# Substitutions in a minibinder against a putative pre-16S rRNA nuclease

A valine ringed by lysines marks the binding site on this putative bacterial pre-16S rRNA nuclease. The site is mostly helical and mixes nonpolar side chains with charged ones. All structures and effects on binding described here come from computation rather than experiment.

Target sequence: MRIMGLDIGSHTIGIAISDELGLTAQALKTLRRRSMDEDLRELLEIIAQFRIEKLVVGLPRNMDGTLGKQADGVLQWIKAAEKRINLPTLTWDERLSTVEASRVLLQADLSRKKRRKVIDKLAAVLILQGYLNQIRKHQNGSLPST

Starting minibinder, 85 residues: MKKKERKKRIKKLIKKVKKALKKLVKKLKKKRKKGKKPSFKSKILLTVVGQVFKDDLKEENEDQVEEDEKDLEKFIEEEKKKLNQ

The two are predicted to dock like this:
């Protein structure tokens, strides 16, 4: 089962995909947003090409766990996308992962240009891999209460 | 002449990159020691950083890309293993 991870930003959509076994995430591309129709068309092409069966969308939360304006924008995006993308879709809470990564990169003396290149590739991968790790945890030894 | 100077510059770049990667691993390990942080995020960050550096190496080293990339890739994998400790 191949899964696609999405980082819905103000100006870009970060896209990651899993392997066919749903074990590891890798960056696919960063799409510059245009219109909703154009963006969804490109996403549908990727979904068909890789035979994607599920979407995982990052949901940014505030430090206190509440939803802010960025999260509202993501939820609106998901609602609009559901009309065109007929796939199971869930959100994944990956708060501050890119902000924290940027801070660590700065402390390791990476230049601003390098940090930006890293962050642009990173966000969607972290969202998707976080979800994949949760699934594996449930499969490998936890007896989940349903 | 310029070939010899370029080779020396590439060696300095690789050394600087390895030093930055070691520093990054040390900082990631210190954060994990204080709390339960999944090592997968640290490994992913290191992998992405490594890819950015490998791309930079390709731009600087037009005629000796393959061997230097293998050396850097091996180094990156070794540093990622330290995150399992």
């Amino acid at each position: 089962m191949r899964i696609m991870g999405l980082d819905i930003g103000s100006h870009t959509i970060g896209i990651a995909i899993s392997d066919e076994l749903g074990l590891t995430a890798q960056a696919l591309k960063t799409l510059r947003r245009r219109s909703m129709d154009e963006d969804l068309r490109e996403l549908l092409e990727i979904i068909a090409q890789f035979r994607i069966e599920k979407l995982v969308v990052g949901l940014p939360r505030n430090m206190d766990g509440t939803l802010g304006k960025q999260a509202d924008g993501v939820l609106q995006w998901i609602k609009a996308a559901e009309k065109r993308i007929n796939l199971p879709t869930l959100t994944w809470d990956e708060r501050l992962s890119t902000v924290e990564a940027s801070r660590v990169l700065l402390q390791a003396d990476l230049s601003r240009k390098k940090r930006r290149k890293v962050i642009d590739k990173l966000a969607a991968v972290l969202i998707l891999q976080g979800y994949l790790n949760q699934i594996r945890k449930h499969q490998n030894g936890s007896l989940p209460s349903t | 002449m310029k070939k010899k100077e370029r080779k020396k510059r590439i060696k300095k770049l690789i050394k600087k990159v390895k030093k930055a990667l070691k520093k990054l691993v040390k900082k990631l390990k210190k954060k994990r020691k204080k709390g339960k942080k999944p090592s997968f995020k640290s490994k992913i960050l290191l992998t992405v950083v490594g890819q950015v550096f490998k791309d930079d190496l390709k731009e600087e080293n037009e005629d000796q890309v393959e061997e230097d990339e293998k050396d850097l890739e091996k180094f990156i994998e070794e540093e990622k293993k330290k995150l399992n400790q």

Binder helix 1 lies along target Glu100 to Asp109, while helix 2 reaches across target Lys114, the valine (Val118) and Gln129. Substitutions always refer to the binder. Each design is made from and compared with the reference, the best design so far, and its substitutions carry forward only if it improves on that reference.

## Design 1: Ile44Ala

For Ile44Ala, the model expects binding to fall. Ile44 in helix 2 packs against target Val125, Leu126 and Gln129, whereas alanine only grazes target Leu122. Binder Phe40 and Lys41 also lose their contacts, suggesting that with these neighbours the isoleucine helps seat the helix.

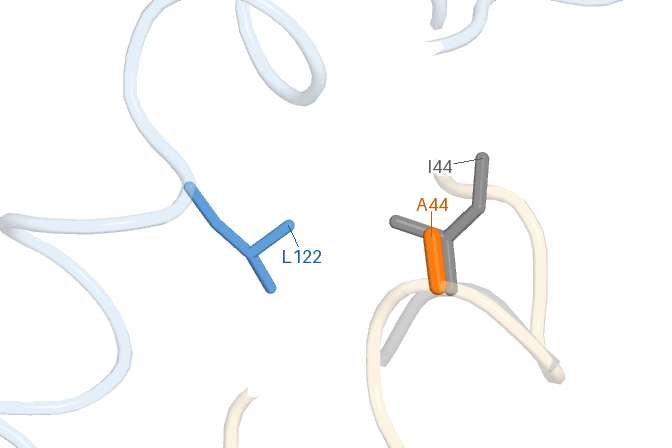
Ile44Ala near target Leu122, with the old binder overlaid on the new pose; in close-ups, old side chains are gray, new ones orange and target residues blue. Each close-up shows one of several predicted models, with close polar atoms joined by dashes; the description keeps to bonds found in a majority of the models.

## Design 2: Leu28Arg and Phe40Leu

Introduced into the reference, Leu28Arg and Phe40Leu produce a large predicted loss in binding. Leu28 in helix 1 rests on target Val104, and Phe40 in helix 2 on target Gln129. The variant has no reliable pose. A charge against valine is plausibly unfavorable, but the two effects cannot be separated.

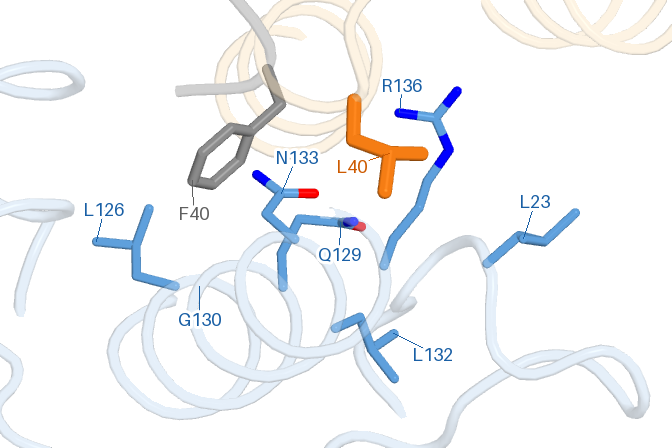
Phe40Leu near target Leu126, Gln129, Asn133 and Arg136.

## Design 3: Val49Ala and Leu57Ile

The variant with Val49Ala and Leu57Ile is predicted to associate far less readily than the reference. In helix 2, Val49 covers target Val118, while Leu57 makes no lasting contact. No dependable pose emerges. Reduced nonpolar cover is one possible cause, although isoleucine could also disturb the helix.

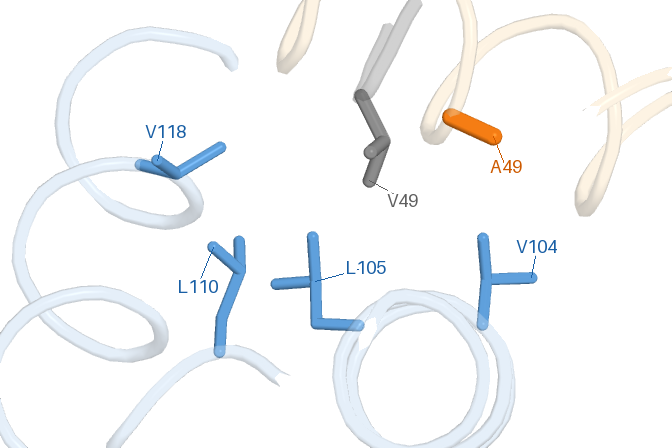
Val49Ala near target Val104, Leu105, Leu110 and Val118.

## Design 4: Ala20Ile and Asp56Phe

For Ala20Ile with Asp56Phe, the model expects binding to fall sharply. Ala20 in helix 1 just reaches target Ala108, and Asp56 in helix 2 forms salt bridges with target Lys114 and Lys117. Phenylalanine cannot make such ion pairs, and isoleucine may crowd helix 1, but the pose is too uncertain to show which matters.

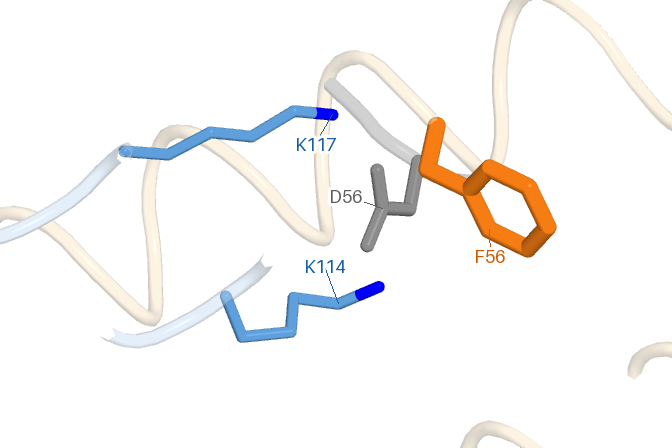
Asp56Phe beside target Lys114 and Lys117, with the variant overlaid on the reference pose.

## Design 5: Lys41Glu

Introduced into the reference, Lys41Glu produces no net change in predicted binding. Lys41 in helix 2 lies against target Leu126, whereas glutamate only brushes target Ser97. Binder Phe40 also leaves target Gln129. Neither lost contact appears essential here, and the reference is retained.

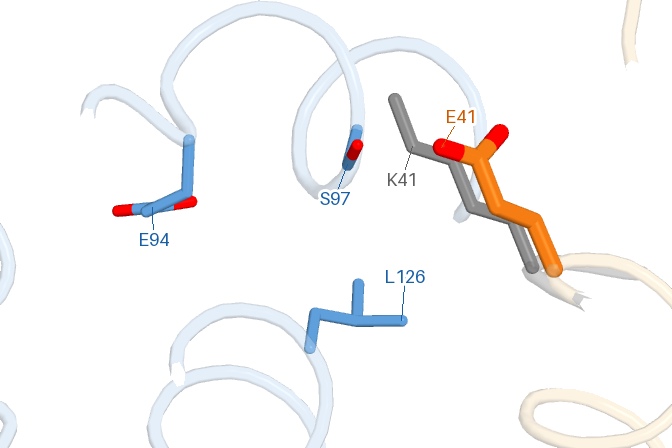
Lys41Glu near target Glu94, Ser97 and Leu126.

## Design 6: Lys31Arg and Phe53Leu

The variant with Lys31Arg and Phe53Leu is predicted to associate less readily than the reference. In helix 1, arginine preserves the lysine's salt bridge with target Glu100 and its packing on Val104. In helix 2, leucine still meets target Lys114 but misses Leu110, which the phenylalanine ring reaches. That shorter reach is a plausible cause, though it is not tested alone.

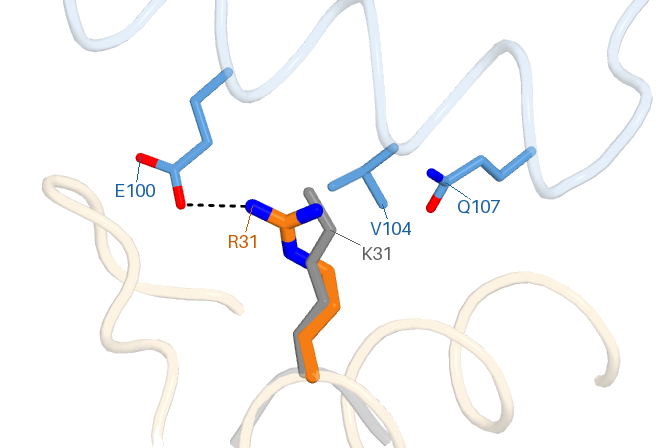
Lys31Arg near target Glu100, Val104 and Gln107, with the old binder overlaid on the new pose.

## Design 7: Lys23Ile and Leu24Ser

For Lys23Ile with Leu24Ser, the model expects binding to fall steeply, and it finds no trustworthy pose. In the reference, Lys23 pairs with target Asp109 and touches Ala108, while Leu24 packs against target Leu105 and Ala108. Helix 1 gives up both a complementary charge and a nonpolar side chain, and either could matter.

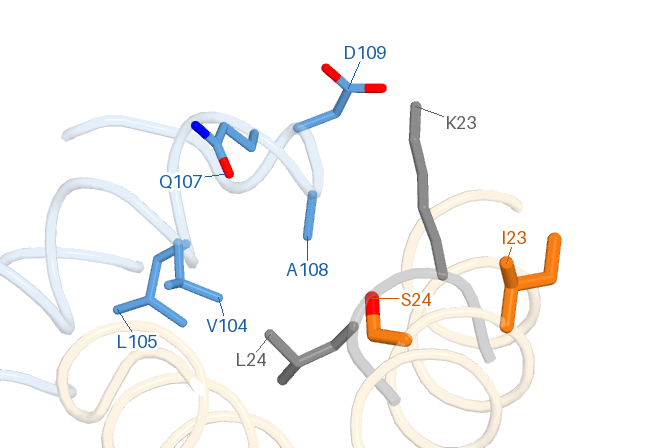
Lys23Ile and Leu24Ser near target Leu105, Ala108 and Asp109, with the variant overlaid on the reference pose.

## Design 8: Lys27Val and Phe40Lys

Introduced into the reference, Lys27Val and Phe40Lys produce a predicted gain in binding. Val27 in helix 1 keeps the lysine's contact with target Gln107 and adds one with Val104, a good nonpolar match. Lys40 gives up the phenylalanine's packing on target Gln129 and sits near the like charge of target Arg136. Binder Leu24 also loses target Leu105, and binder Lys41 slips from target Leu126.

The added valine packing may outweigh these costs, but neither substitution can be credited alone. Both carry forward into the new reference.

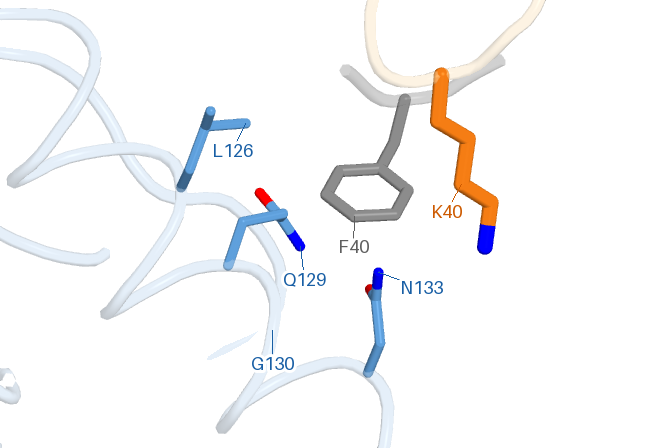
Phe40Lys near target Leu126, Gln129, Gly130 and Asn133.

## Design 9: Glu77Val

The Glu77Val variant is predicted to associate about as readily as the reference. Position 77 lies in helix 3, and neither side chain makes a persistent target contact, which probably explains the tolerance. Glu77 is retained.

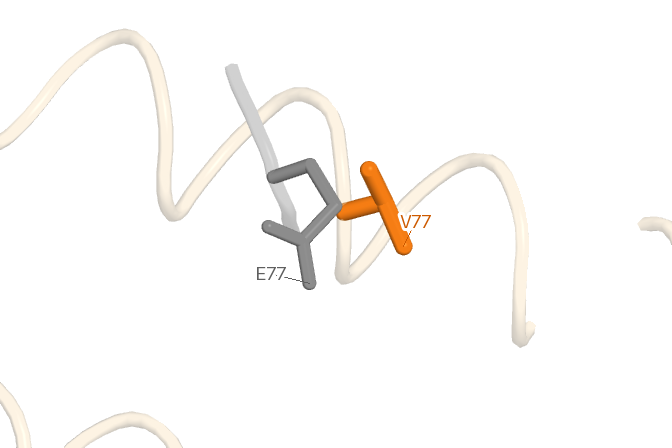
Glu77Val, with no target residue close enough to be drawn.

## Design 10: Leu28Met and Val52Met

For Leu28Met with Val52Met, the model expects binding to fall. Met28 only grazes target Val104, where leucine packs. Met52 in helix 2 keeps target Lys117 and Val118 but trades Lys121 for Lys114. Flexible methionines may fit these spots less snugly than branched side chains, though their separate effects are unknown.

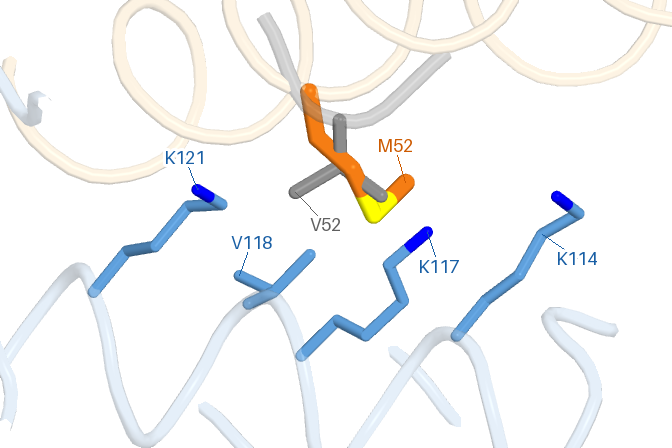
Val52Met among target Lys114, Lys117, Val118 and Lys121.

## Design 11: Leu24Trp and Lys41Trp

Introduced into the reference, Leu24Trp and Lys41Trp produce a large predicted loss in binding. Leu24 rests on target Ala108, and Lys41 lightly touches target Ser97 and Leu126. The variant cannot be placed with confidence, perhaps because one or both indole rings are too bulky for the available space.

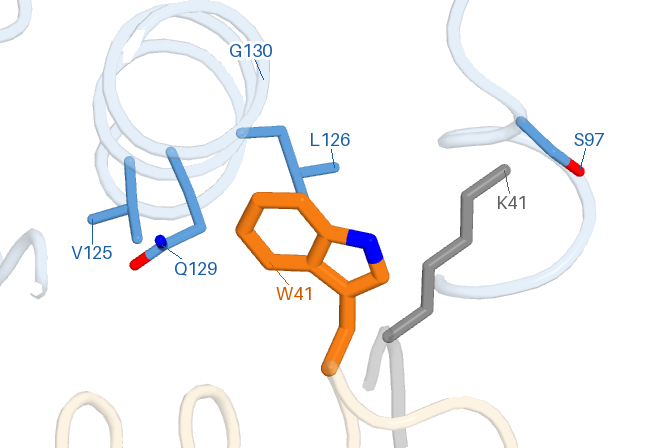
Lys41Trp near target Ser97, Val125 and Leu126, with the variant overlaid on the reference pose.

## Design 12: Leu45Phe and Val49Ala

The variant with Leu45Phe and Val49Ala is predicted to associate far less readily than the reference. Phe45 in helix 2 keeps the leucine's contacts with target Ala101, Val104 and Leu105 and adds Leu122. Ala49 still meets target Val118, but binder Val48 no longer does. A larger ring beside a smaller neighbour may shift the helix, although the contacts hardly explain so large a loss.

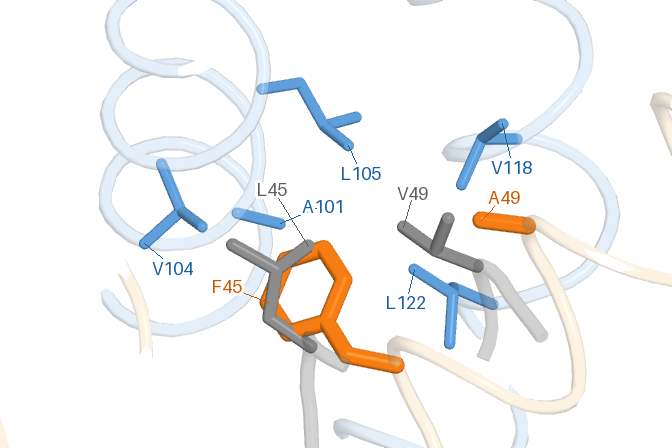
Leu45Phe and Val49Ala near target Ala101, Val104, Leu105, Val118 and Leu122.

## Design 13: Lys23Arg and Leu45Tyr

For Lys23Arg with Leu45Tyr, the model expects binding to fall. Arg23 still touches target Ala108 and Asp109 but lacks the lysine's salt bridge. Tyr45 exchanges target Leu105 for Leu122, and binder Leu28 loses target Val104. A new salt bridge between binder Lys41 and target Glu100 evidently does not offset the missing ion pair, the altered packing, or both.

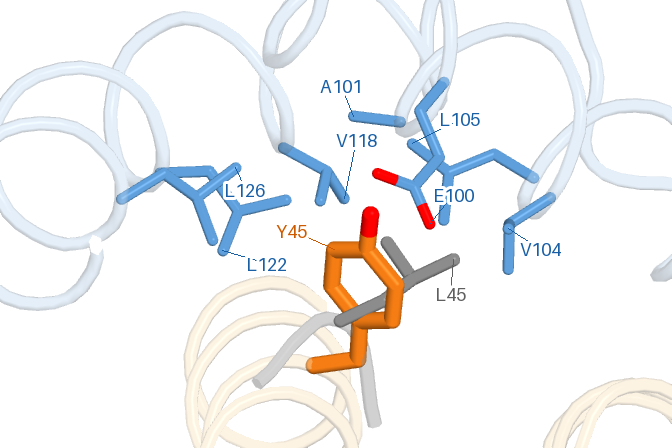
Leu45Tyr near target Ala101, Val104, Leu105 and Leu122.

## Design 14: Leu24Val

Introduced into the reference, Leu24Val leaves predicted binding essentially unchanged. Valine packs against target Ala108 as leucine does. Binder Val27 gains a contact with that alanine, while binder Lys23 loses its packing on target Asp109. A smaller aliphatic side chain seems sufficient here, but Leu24 stays in the reference.

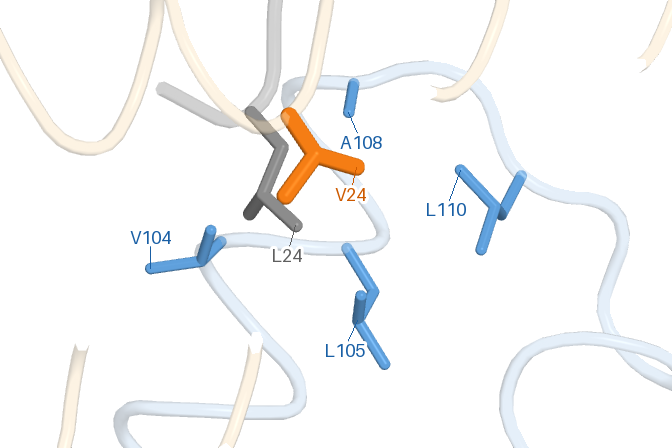
Leu24Val near target Val104, Leu105, Ala108 and Leu110.

## Design 15: Leu28Ala and Val52Ile

The variant with Leu28Ala and Val52Ile is predicted to associate far less readily than the reference, and it has no reliable pose. Alanine may be too short to replace Leu28 on target Val104. Isoleucine may also crowd the space Val52 fills among target Lys117, Val118 and Lys121.

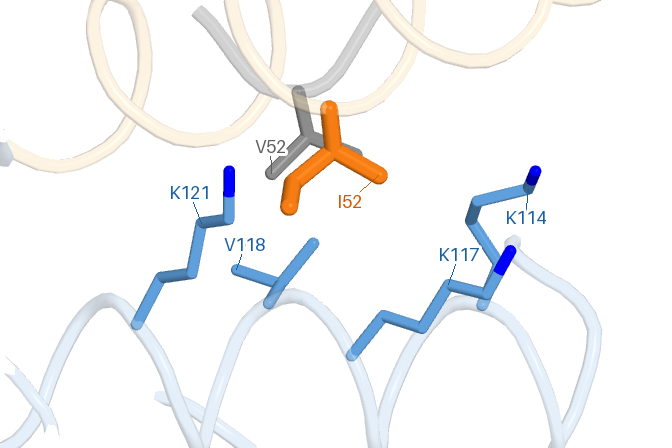
Val52Ile among target Lys114, Lys117, Val118 and Lys121.

## Design 16: Leu45Phe

For Leu45Phe alone, the model expects binding to fall. The ring gains target Leu122 but loses Leu105, while binder Leu28 leaves target Val104 and binder Val48 leaves target Val118. As with tyrosine, aromatic bulk seems to unsettle neighbouring contacts. The loss is milder than in design 12, implying that Val49Ala adds a cost of its own alongside Phe45.

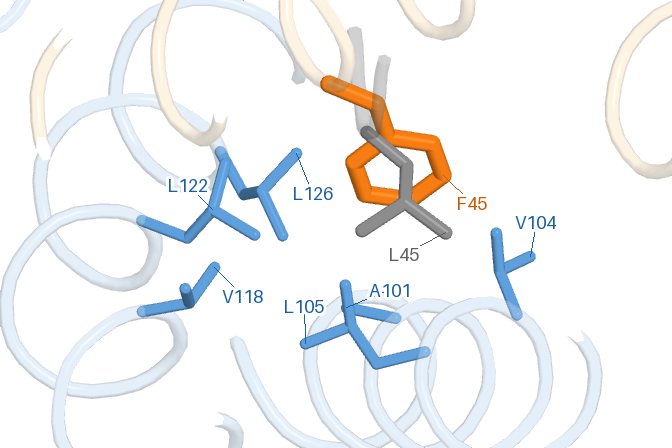
Leu45Phe near target Ala101, Val104, Leu105 and Leu122.

## Design 17: Val48Tyr and Asp56Ser

Introduced into the reference, Val48Tyr and Asp56Ser produce a large predicted loss in binding, leaving the pose uncertain. Val48 in helix 2 nestles among target Val118, Lys121 and Leu122, where tyrosine may not fit. Serine lacks the charge that pairs Asp56 with target Lys114 and Lys117. Either change could be responsible.

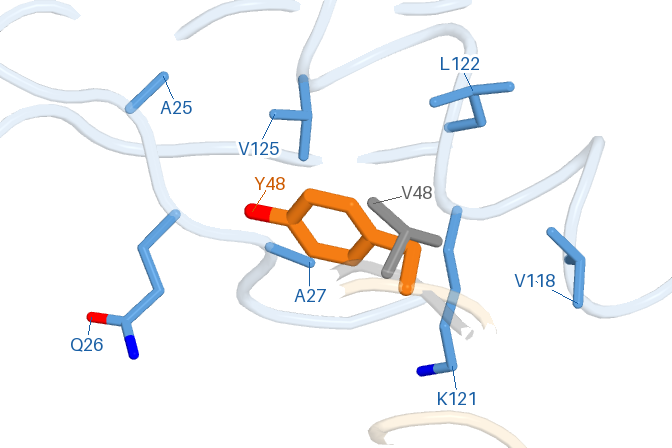
Val48Tyr near target Val118, Lys121, Leu122 and Val125.

## Design 18: Ile44Ala

The Ile44Ala variant, now made with Val27 and Lys40 present, is predicted to associate more readily than the reference. Alanine gives up the packing on target Val125, Leu126 and Gln129 and only skims Leu122 and Val125. However, binder Lys40 now packs on target Gln129 and hydrogen bonds to the backbone of target Leu23, while binder Lys41 hydrogen bonds to target Ser97.

The smaller side chain probably lets these lysines settle against the target. In design 1, Phe40 could offer no such side-chain hydrogen bond, which may explain the opposite outcome. Ala44 carries forward into the new reference.

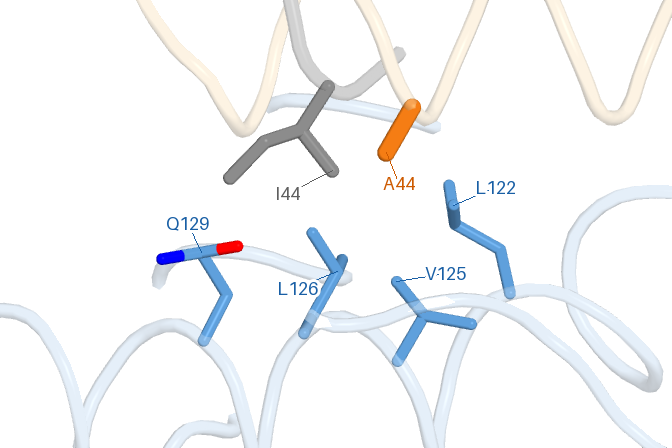
Ile44Ala near target Leu122, Val125, Leu126 and Gln129.

## Design 19: Lys40Leu and Phe53Leu

For Lys40Leu with Phe53Leu, the model expects binding to fall sharply. Leu40 packs on target Thr24 and Gln129 and removes the like charge near Arg136, but it cannot hydrogen bond to target Leu23. Leu53 again misses target Leu110, and binder Val27 loses target Val104. The drop exceeds that of design 6, hinting that the lysine matters, although the backgrounds differ.

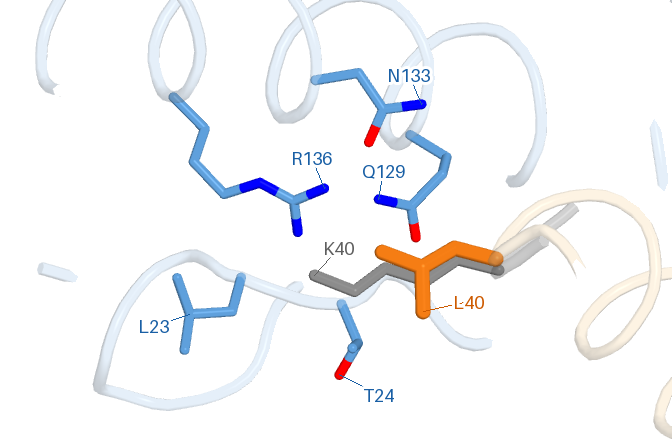
Lys40Leu near target Leu23, Thr24, Gln129 and Arg136.

## The final design

Design 18 is the best overall. It carries Lys27Val, Phe40Lys and Ile44Ala, has a confidently modelled interface and is predicted to bind far better than the starting design.

Final sequence: MKKKERKKRIKKLIKKVKKALKKLVKVLKKKRKKGKKPSKKSKALLTVVGQVFKDDLKEENEDQVEEDEKDLEKFIEEEKKKLNQ

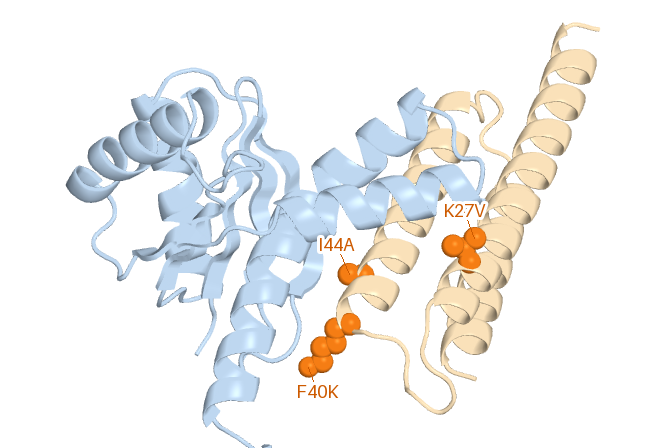
The whole final complex, with the target in pale blue, the binder in pale orange and side chains that differ from the start as orange spheres.

## What the predictions favor

The predictions favor compact aliphatic side chains at the centre of the interface. Binder Leu24, Val27 and Leu28 cover target Val104, Gln107 and Ala108, with valine also tolerated at position 24. Binder Leu45 spans target Val104, Leu105 and Leu122, and binder Val48, Val49 and Val52 surround target Val118. Binder Phe53 supplies the longer reach to target Leu110.

Complementary charges border this core in the final model. Binder Lys23 pairs with target Asp109, binder Asp55 with target Lys121, and binder Asp56 with target Lys114 and Lys117. At the other end of helix 2, binder Lys40 bonds to the backbone of target Leu23, and binder Lys41 engages target Glu94 and Ser97. Alanine at binder position 44 is favored only in the background containing Val27 and Lys40.

The best-supported changes to avoid are an aromatic ring at binder position 45 and, alongside it, alanine at 49. Designs that replace Leu28, remove the charge at 23 or 56, shorten Phe53, or add bulk at 24, 48 or 52 also lose predicted binding, but each carries a second substitution, so those cautions are less certain.